A binder for this site on HypC, a hydrogenase assembly protein from the PVC group, faces a mixed chemical problem. The surface combines leucine, isoleucine and phenylalanine side chains with a histidine and two acidic residues, spread over strands and loops. Covering nonpolar groups is generally favorable, while taking water away from polar ones has a cost. The binder here is a nanobody, and all the structures and binding effects described are predicted by computation, not measured in a laboratory.

Target sequence: MCLAVPMRVCEIYDDGSAVLELDGASYKASLCLLDDVKRGDFVIVHAGFAIEKVHQKEADERIQLFRELAEIQKENNL

Starting nanobody: DVQLQESGGGLVQAGGSLRLSCAASGSISSMFIMGWWRQAPGKEREFVARIYPSGYTTLADSVKGRFTISIDSAENTLALQMNRLKPEDTAVYYCFALDRTLYWGQGTQVTVSS

This is the structural model for those sequences.
């Protein structure tokens, strides 16, 4: 519900948009609200906009939590 | 639909202070991020500051220690306190806010003379 899952920046385009990745899926977002974003950075996305950069260690922790919650939800739906 | 209106800009001597305000027509408490960008003549837009719902803030290196961003929930406004102003801070300052939609203000001119 309130878990913001960081996504890795894969490509950055001249128009300020980017391709992001999480667990093999690709997403598109605008970087227009952040400065100094580079390939390999992790970002939080809301409403199609990157709103925050996250350090690698914090990103790894949030991604791991997301995977754990997804497993619990899958078990509960069965 | 939210409208943002900046105020508090003007002419100030170097070393002086100004406080910018950004009034919102809708509830500011529903925003996922708010902040300020600026644009000086002949330059690209430059990030200044942003604030998150938790109260966590991020400021550009060029303004750290001089500027403070805050939210006044009672007045439903975003504020930017600018201290120890320099001529290089001269710009039009724009506030922004994001919920499901990105909103921008019209801008307010800040001019710092030496």
């Amino acid at each position: 519900m309130c878990l913001a899952v960081p996504m890795r920046v894969c490509e950055i385009y001249d128009d300020g948009s980017a391709v992001l990745e999480l667990d093999g899926a690709s997403y598109k977002a605008s970087l227009c609200l952040l400065d100094d974003v580079k390939r390999g950075d992790f970002v939080i996305v809301h409403a199609g906009f990157a709103i925050e950069k996250v350090h690698q260690k914090e990103a790894d922790e949030r991604i791991q939590l997301f995977r754990e919650l997804a497993e619990i939800q899958k078990e509960n739906n069965l | 639909d939210v409208q943002l209106q900046e105020s508090g800009g003007g002419l100030v001597q170097a070393g002086g202070s100004l406080r910018l305000s950004c009034a919102a027509s809708g509830s500011i408490s529903s925003m996922f991020i708010m902040g300020w960008w600026r644009q000086a003549p002949g330059k690209e837009r430059e990030f200044v500051a942003r604030i998150y719902p938790s109260g966590y803030t991020t400021l550009a290196d060029s303004v750290k220690g001089r500027f403070t961003i805050s939210i006044d929930s009672a007045e439903n406004t975003l504020a930017l306190q600018m201290n120890r102003l320099k001529p290089e801070d001269t710009a039009v300052y724009y506030c922004f806010a994001l919920d499901r939609t990105l909103y921008w203000g019209q801008g307010t001119q800040v001019t710092v003379s030496s």

Residues are numbered sequentially along each chain, without an antibody numbering scheme. Every substitution is in the nanobody, whose binding loops are CDR1, CDR2 and CDR3. Each variant is built on and compared with the current lead, initially the starting design.

Tyr56→Phe removes a hydroxyl from a CDR2 residue that only grazes the target's Glu52. Predicted binding is essentially unchanged, and the substitution is not kept. Phenylalanine makes the same marginal contact, which suggests that the hydroxyl contributes little.

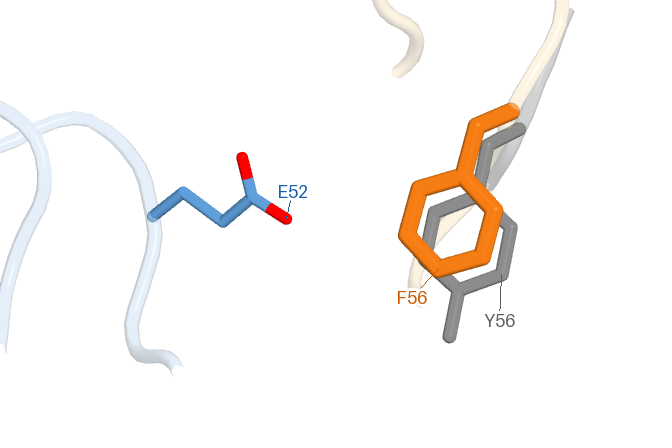
Tyr56→Phe beside target Glu52, with the old side chain in gray, the new one in orange and the target in blue. In every panel, a dashed line is a polar contact in that particular model; the text follows the consensus of the predictions, so the two can differ.

The next variant combines Tyr52→Arg, Asp99→Trp and Arg100→Tyr. Tyr52, in CDR2, lies against target Ile51 and Glu52 and hydrogen-bonds to the Ile51 backbone. In CDR3, the backbone of Asp99 hydrogen-bonds to target His46, while Arg100 brushes target Ala47. The calculation disfavors this combination. It yields no reliable binding geometry, and the loss cannot be assigned to any one substitution.

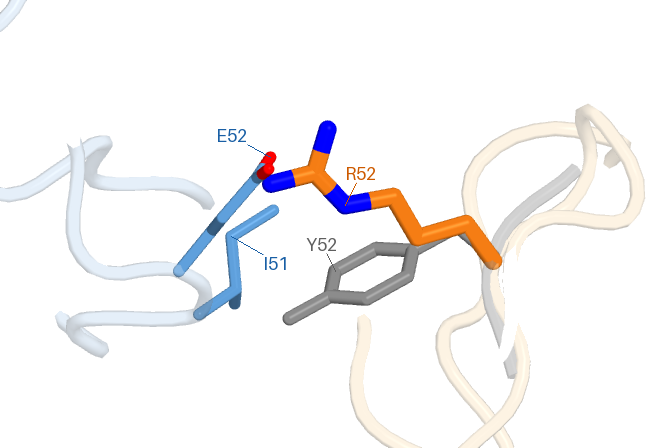
Tyr52→Arg near target Ile51 and Glu52, with the variant overlaid on the earlier design's pose.

Arg100→Leu replaces the positive side chain at the edge of target Ala47 with a neutral, nonpolar one. The variant is level with the current lead by the score and is set aside. Leucine only skims target His46 and Ala47, so simply removing the charge appears to gain nothing.

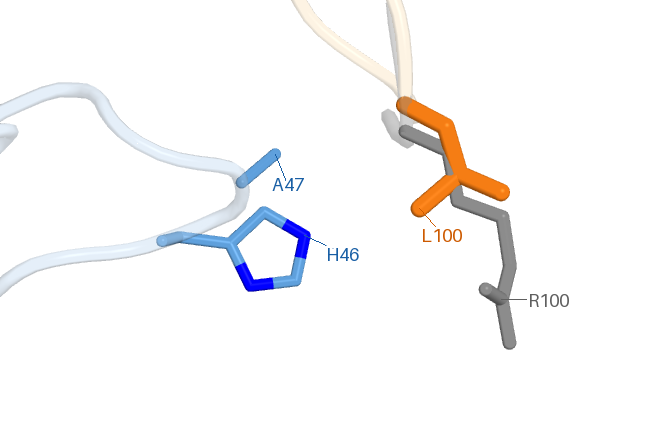
Arg100→Leu with target His46 and Ala47.

Tyr52→Lys puts a flexible, charged chain in place of the ring that covers target Ile51 and Glu52 and bonds to the Ile51 backbone. The result is a poorer predicted binder, and the complex cannot be modelled with confidence. A lysine near a glutamate may look attractive, but it probably cannot replace the broad packing surface of a ring.

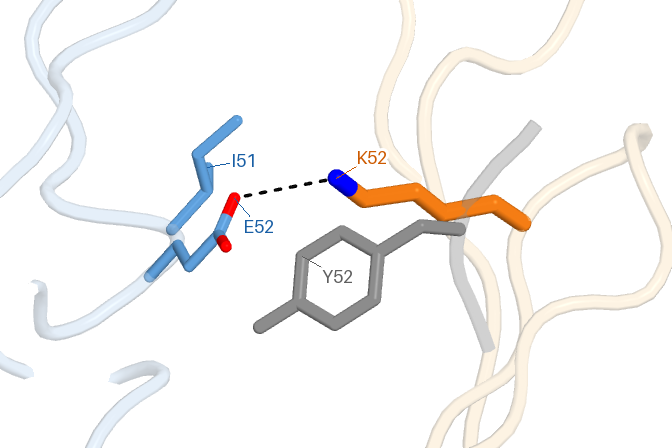
Tyr52→Lys with target Ile51 and Glu52.

Tyr52→Arg and Arg100→Tyr now appear with Leu102→Trp. Besides the contacts with target Ile51, Glu52 and Ala47, this affects a CDR3 leucine that rests on target Leu33 and Phe49. The variant is inferior by the score, and its placement is uncertain. Loss of the ring at 52 and crowding at 102 are both plausible causes, but they are not separated here.

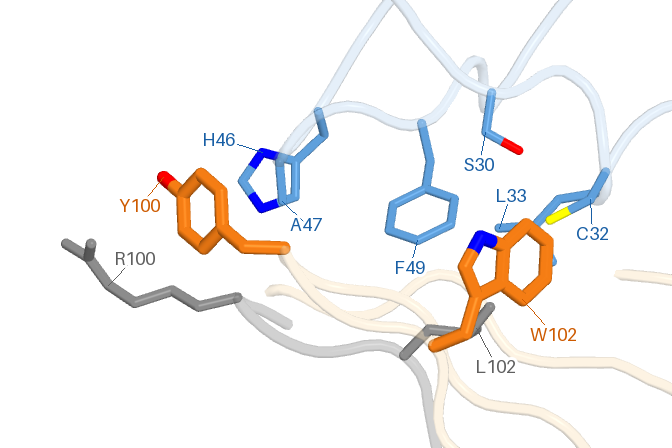
Leu102→Trp and Arg100→Tyr overlaid on the earlier pose, near target Leu33, His46, Ala47 and Phe49.

Leu102→Val shortens the side chain that meets target Leu33 and Phe49. This is expected to reduce affinity. No dependable structure emerges, but valine branches closer to the backbone and may fail to reach both partners. Being hydrophobic is apparently not enough at this position.

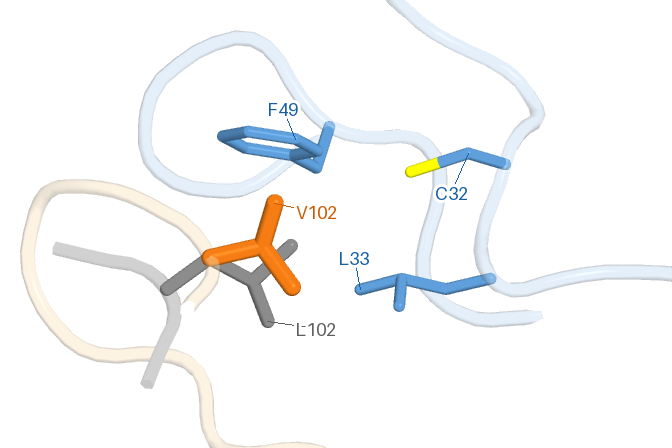
Leu102→Val with target Cys32, Leu33 and Phe49.

Phe32→Leu, Arg50→Tyr and Tyr52→Lys are made together. Phe32, in CDR1, leans on target His46, Arg50, in CDR2, forms a salt bridge with target Asp35, and Tyr52 covers target Ile51 and Glu52. The variant is disfavored by the calculation, with no trustworthy contacts to inspect. Since Tyr52→Lys is unfavorable alone, the result says little about the other two.

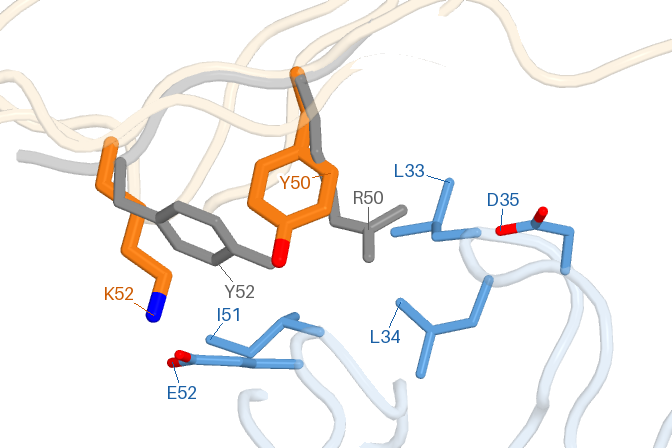
Arg50→Tyr and Tyr52→Lys overlaid on the earlier pose, near target Asp35, Ile51 and Glu52.

Ile33→Asn exchanges a CDR1 side chain that sits against target Ile51 for a polar one of similar size. It gives a poorer predicted binder whose position on the target is unresolved. The likely reason is that an amide facing isoleucine gives up hydrogen bonds to water and gets none back from that side chain.

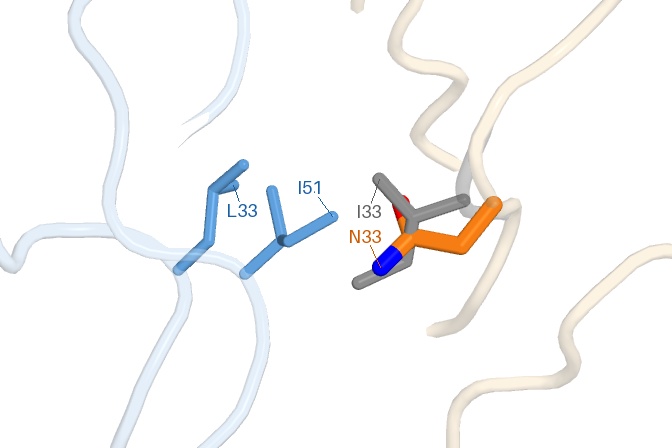
Ile33→Asn overlaid on the earlier pose, with target Leu33 and Ile51.

Tyr56→Arg places a positive charge where tyrosine lightly touches target Glu52. The variant is superior by the score and becomes the current lead. Arg56 forms a salt bridge with Glu52. Since phenylalanine here makes no difference, the gain probably comes from turning an incidental contact into a complementary charge pair.

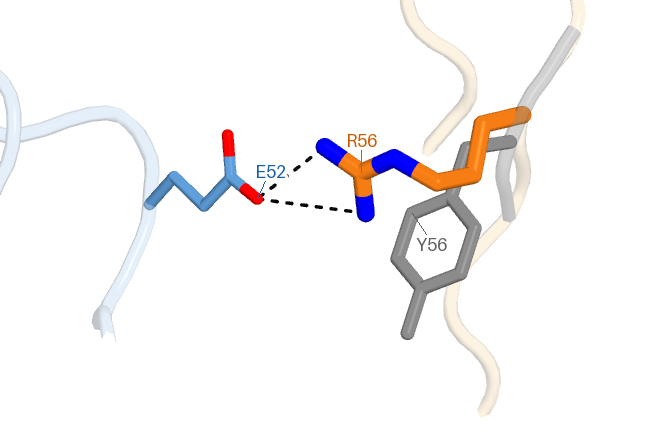
Tyr56→Arg with target Glu52.

With Arg56 carried forward, Phe96→Leu, Asp99→Ala and Leu102→Tyr alter CDR3. Phe96 and Leu102 both contact target Leu33, Leu102 also meets target Phe49, and the Asp99 backbone bonds to target His46. The calculation strongly disfavors this variant and settles on no clear binding mode. Reshaping two residues around Leu33 may spoil the fit, although an effect of Ala99 cannot be excluded.

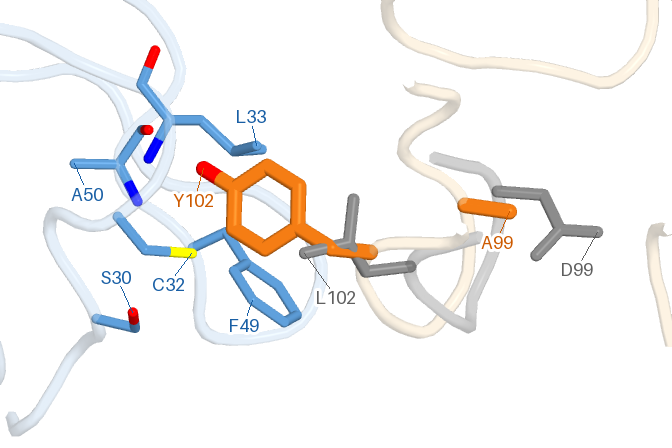
Leu102→Tyr and Asp99→Ala overlaid on the earlier pose, near target Cys32, Leu33, Phe49 and Ala50.

Arg100→Asp reverses the charge of the residue that just reaches target Ala47. The substitution is expected to enhance affinity, and it joins Arg56 in the current lead. Asp100 makes a hydrogen bond to target His46. Leucine also removes the positive charge but brings no benefit, so the advantage seems to lie in offering the histidine a short, acidic partner.

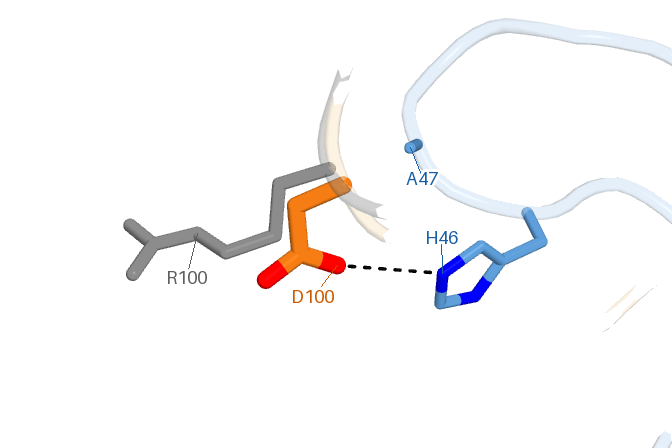
Arg100→Asp with target His46 and Ala47.

Ile33→Thr, Arg56→Ser and Phe96→Asn put small polar residues at positions that contact target Ile51, Glu52 and Leu33, respectively. This is a much poorer predicted binder, and it cannot be placed reliably. Serine cannot form the salt bridge, and two nonpolar contacts are probably weakened as well, but the share of each is unknown.

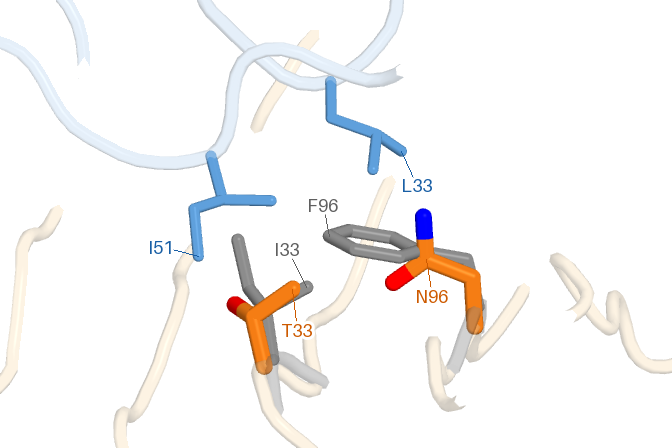
Ile33→Thr and Phe96→Asn with target Leu33 and Ile51.

Phe96→Leu, Leu98→Ile and Asp99→Glu each preserve broad chemical character. In the current lead, Phe96 touches target Leu33, Leu98 nestles against target His46 and Phe49, and Asp99 bonds to His46 through its backbone. The variant is far inferior by the score. Without a credible model of the complex the cause stays open, though this stretch of CDR3 may depend on exact side-chain shape.

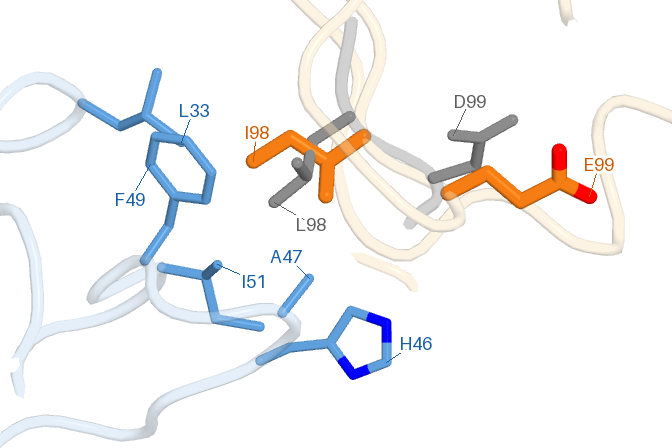
Leu98→Ile and Asp99→Glu among target Leu33, His46, Ala47, Phe49 and Ile51.

Phe32→Asp, Ile33→Thr and Leu98→Phe change the residues that together cover target His46, Ile51 and Phe49. A large reduction in affinity is expected, and the bound arrangement is uncertain. Added polarity in CDR1, added bulk at 98, or both could be responsible.

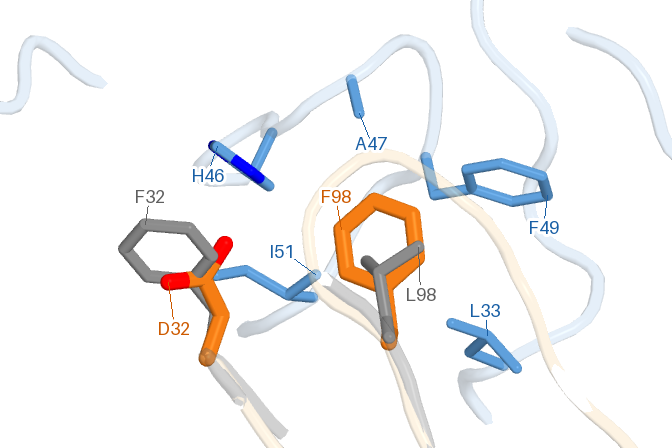
Leu98→Phe and Phe32→Asp overlaid on the earlier pose, near target His46, Phe49 and Ile51.

Arg50→Phe replaces the salt-bridge partner of target Asp35 with an aromatic ring. It is heavily disfavored by the calculation, which gives no firm picture of the new contacts. A rigid, nonpolar ring probably suits this acidic neighborhood less well than a flexible, polar chain. That does not establish how much the bridge itself is worth.

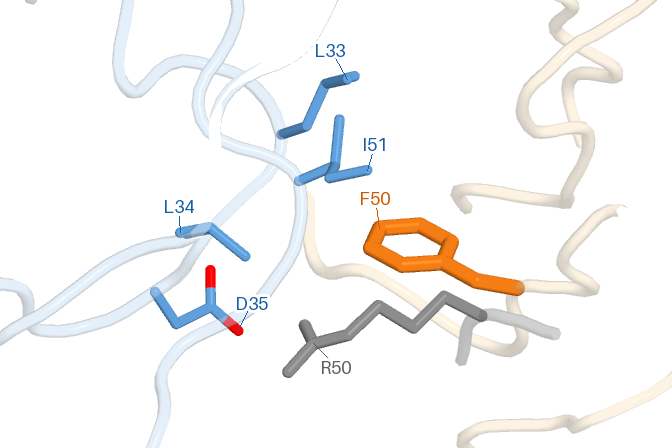
Arg50→Phe with target Leu33, Leu34, Asp35 and Ile51.

Phe32→Val and Ile33→Val shrink the side chains on target His46 and Ile51, while Pro53→Asn changes a CDR2 residue with no persistent target contact. The combination is a better predicted binder, and all three substitutions enter the current lead. Both valines keep their predecessors' partners, but the salt bridge from Arg50 to target Asp35 and the hydrogen bond from Asp100 to target His46 disappear. The contacts do not explain the gain, and no single substitution can be credited.

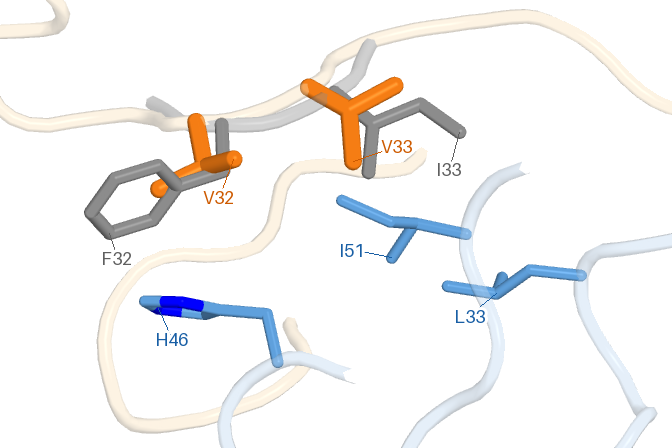
Phe32→Val and Ile33→Val with target Leu33, His46 and Ile51.

Leu102→Tyr, now on its own, introduces a ring where leucine lies against target Leu33 and Phe49. By the score, the variant is greatly inferior. Tyrosine still touches both residues, but in the nanobody framework Trp37 loses contact with target Leu33 and Leu34, and Trp104 loses target Leu33. The larger side chain seems to prop the surfaces apart, keeping its own contacts at its neighbors' expense.

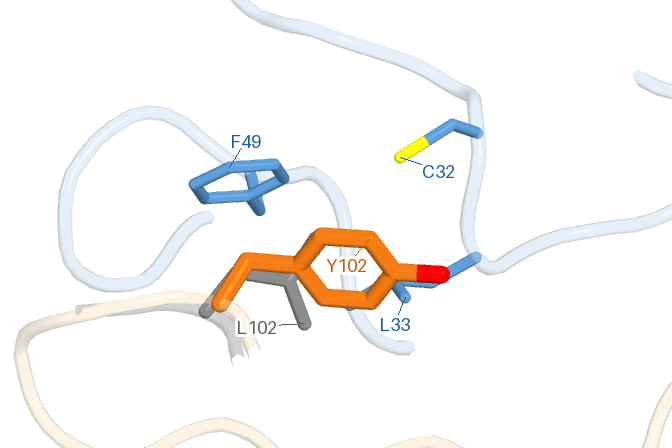
Leu102→Tyr with target Cys32, Leu33 and Phe49.

Tyr52→Phe removes the hydroxyl from the residue that covers target Ile51 and Glu52 and hydrogen-bonds to the Ile51 backbone. Expected affinity stays about the same, so the current lead retains tyrosine. Phenylalanine preserves the packing without that bond, while Arg50 gains a hydrogen bond to the backbone of target Leu33. Taken with the lysine result, this suggests that the ring matters more than the hydroxyl, although the new bond may partly compensate.

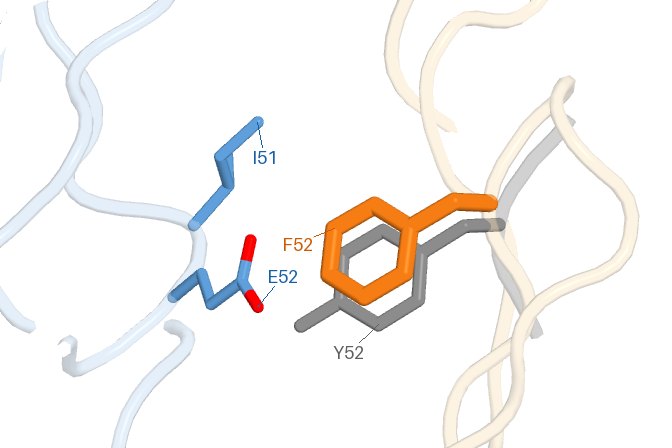
Tyr52→Phe with target Ile51 and Glu52.

The best design overall carries Phe32→Val, Ile33→Val, Pro53→Asn, Tyr56→Arg and Arg100→Asp. It is a far better predicted binder than the starting nanobody, and its interface is modelled with moderate confidence.

Final nanobody: DVQLQESGGGLVQAGGSLRLSCAASGSISSMVVMGWWRQAPGKEREFVARIYNSGRTTLADSVKGRFTISIDSAENTLALQMNRLKPEDTAVYYCFALDDTLYWGQGTQVTVSS

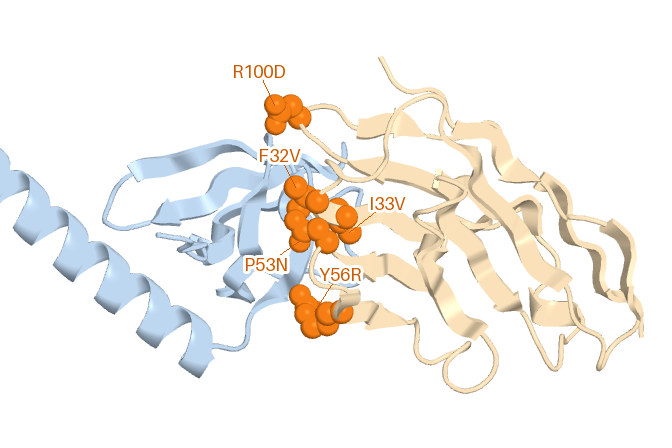
The whole final complex, with the target in pale blue, the nanobody in pale orange and the side chains that differ from the start as orange spheres.

For this target, the predictions favor a closely fitted hydrophobic center. Nanobody Trp37, Phe96, Leu102 and Trp104 gather around target Leu33, while Leu98 and Leu102 cover target Phe49. Leucine is preferred at 102 over both the smaller valine and the larger tyrosine. Phe96, Leu98 and Asp99 also look worth keeping, though they are changed only in combinations. Target Ile51 is best served by an aliphatic residue at 33 and an aromatic ring at 52, and valine at 32 can maintain the contact with target His46.

Around that center, the predictions favor arginine at 56, opposite target Glu52, and aspartate at 100, near target His46, although the aspartate's hydrogen bond is absent from the final model. They also prefer arginine to phenylalanine at 50, even though its salt bridge does not persist. The changes to avoid are a polar residue at 33, a flexible positive chain at 52, a nonpolar ring at 50, and shifts in size or shape among the CDR3 residues covering target Leu33 and Phe49.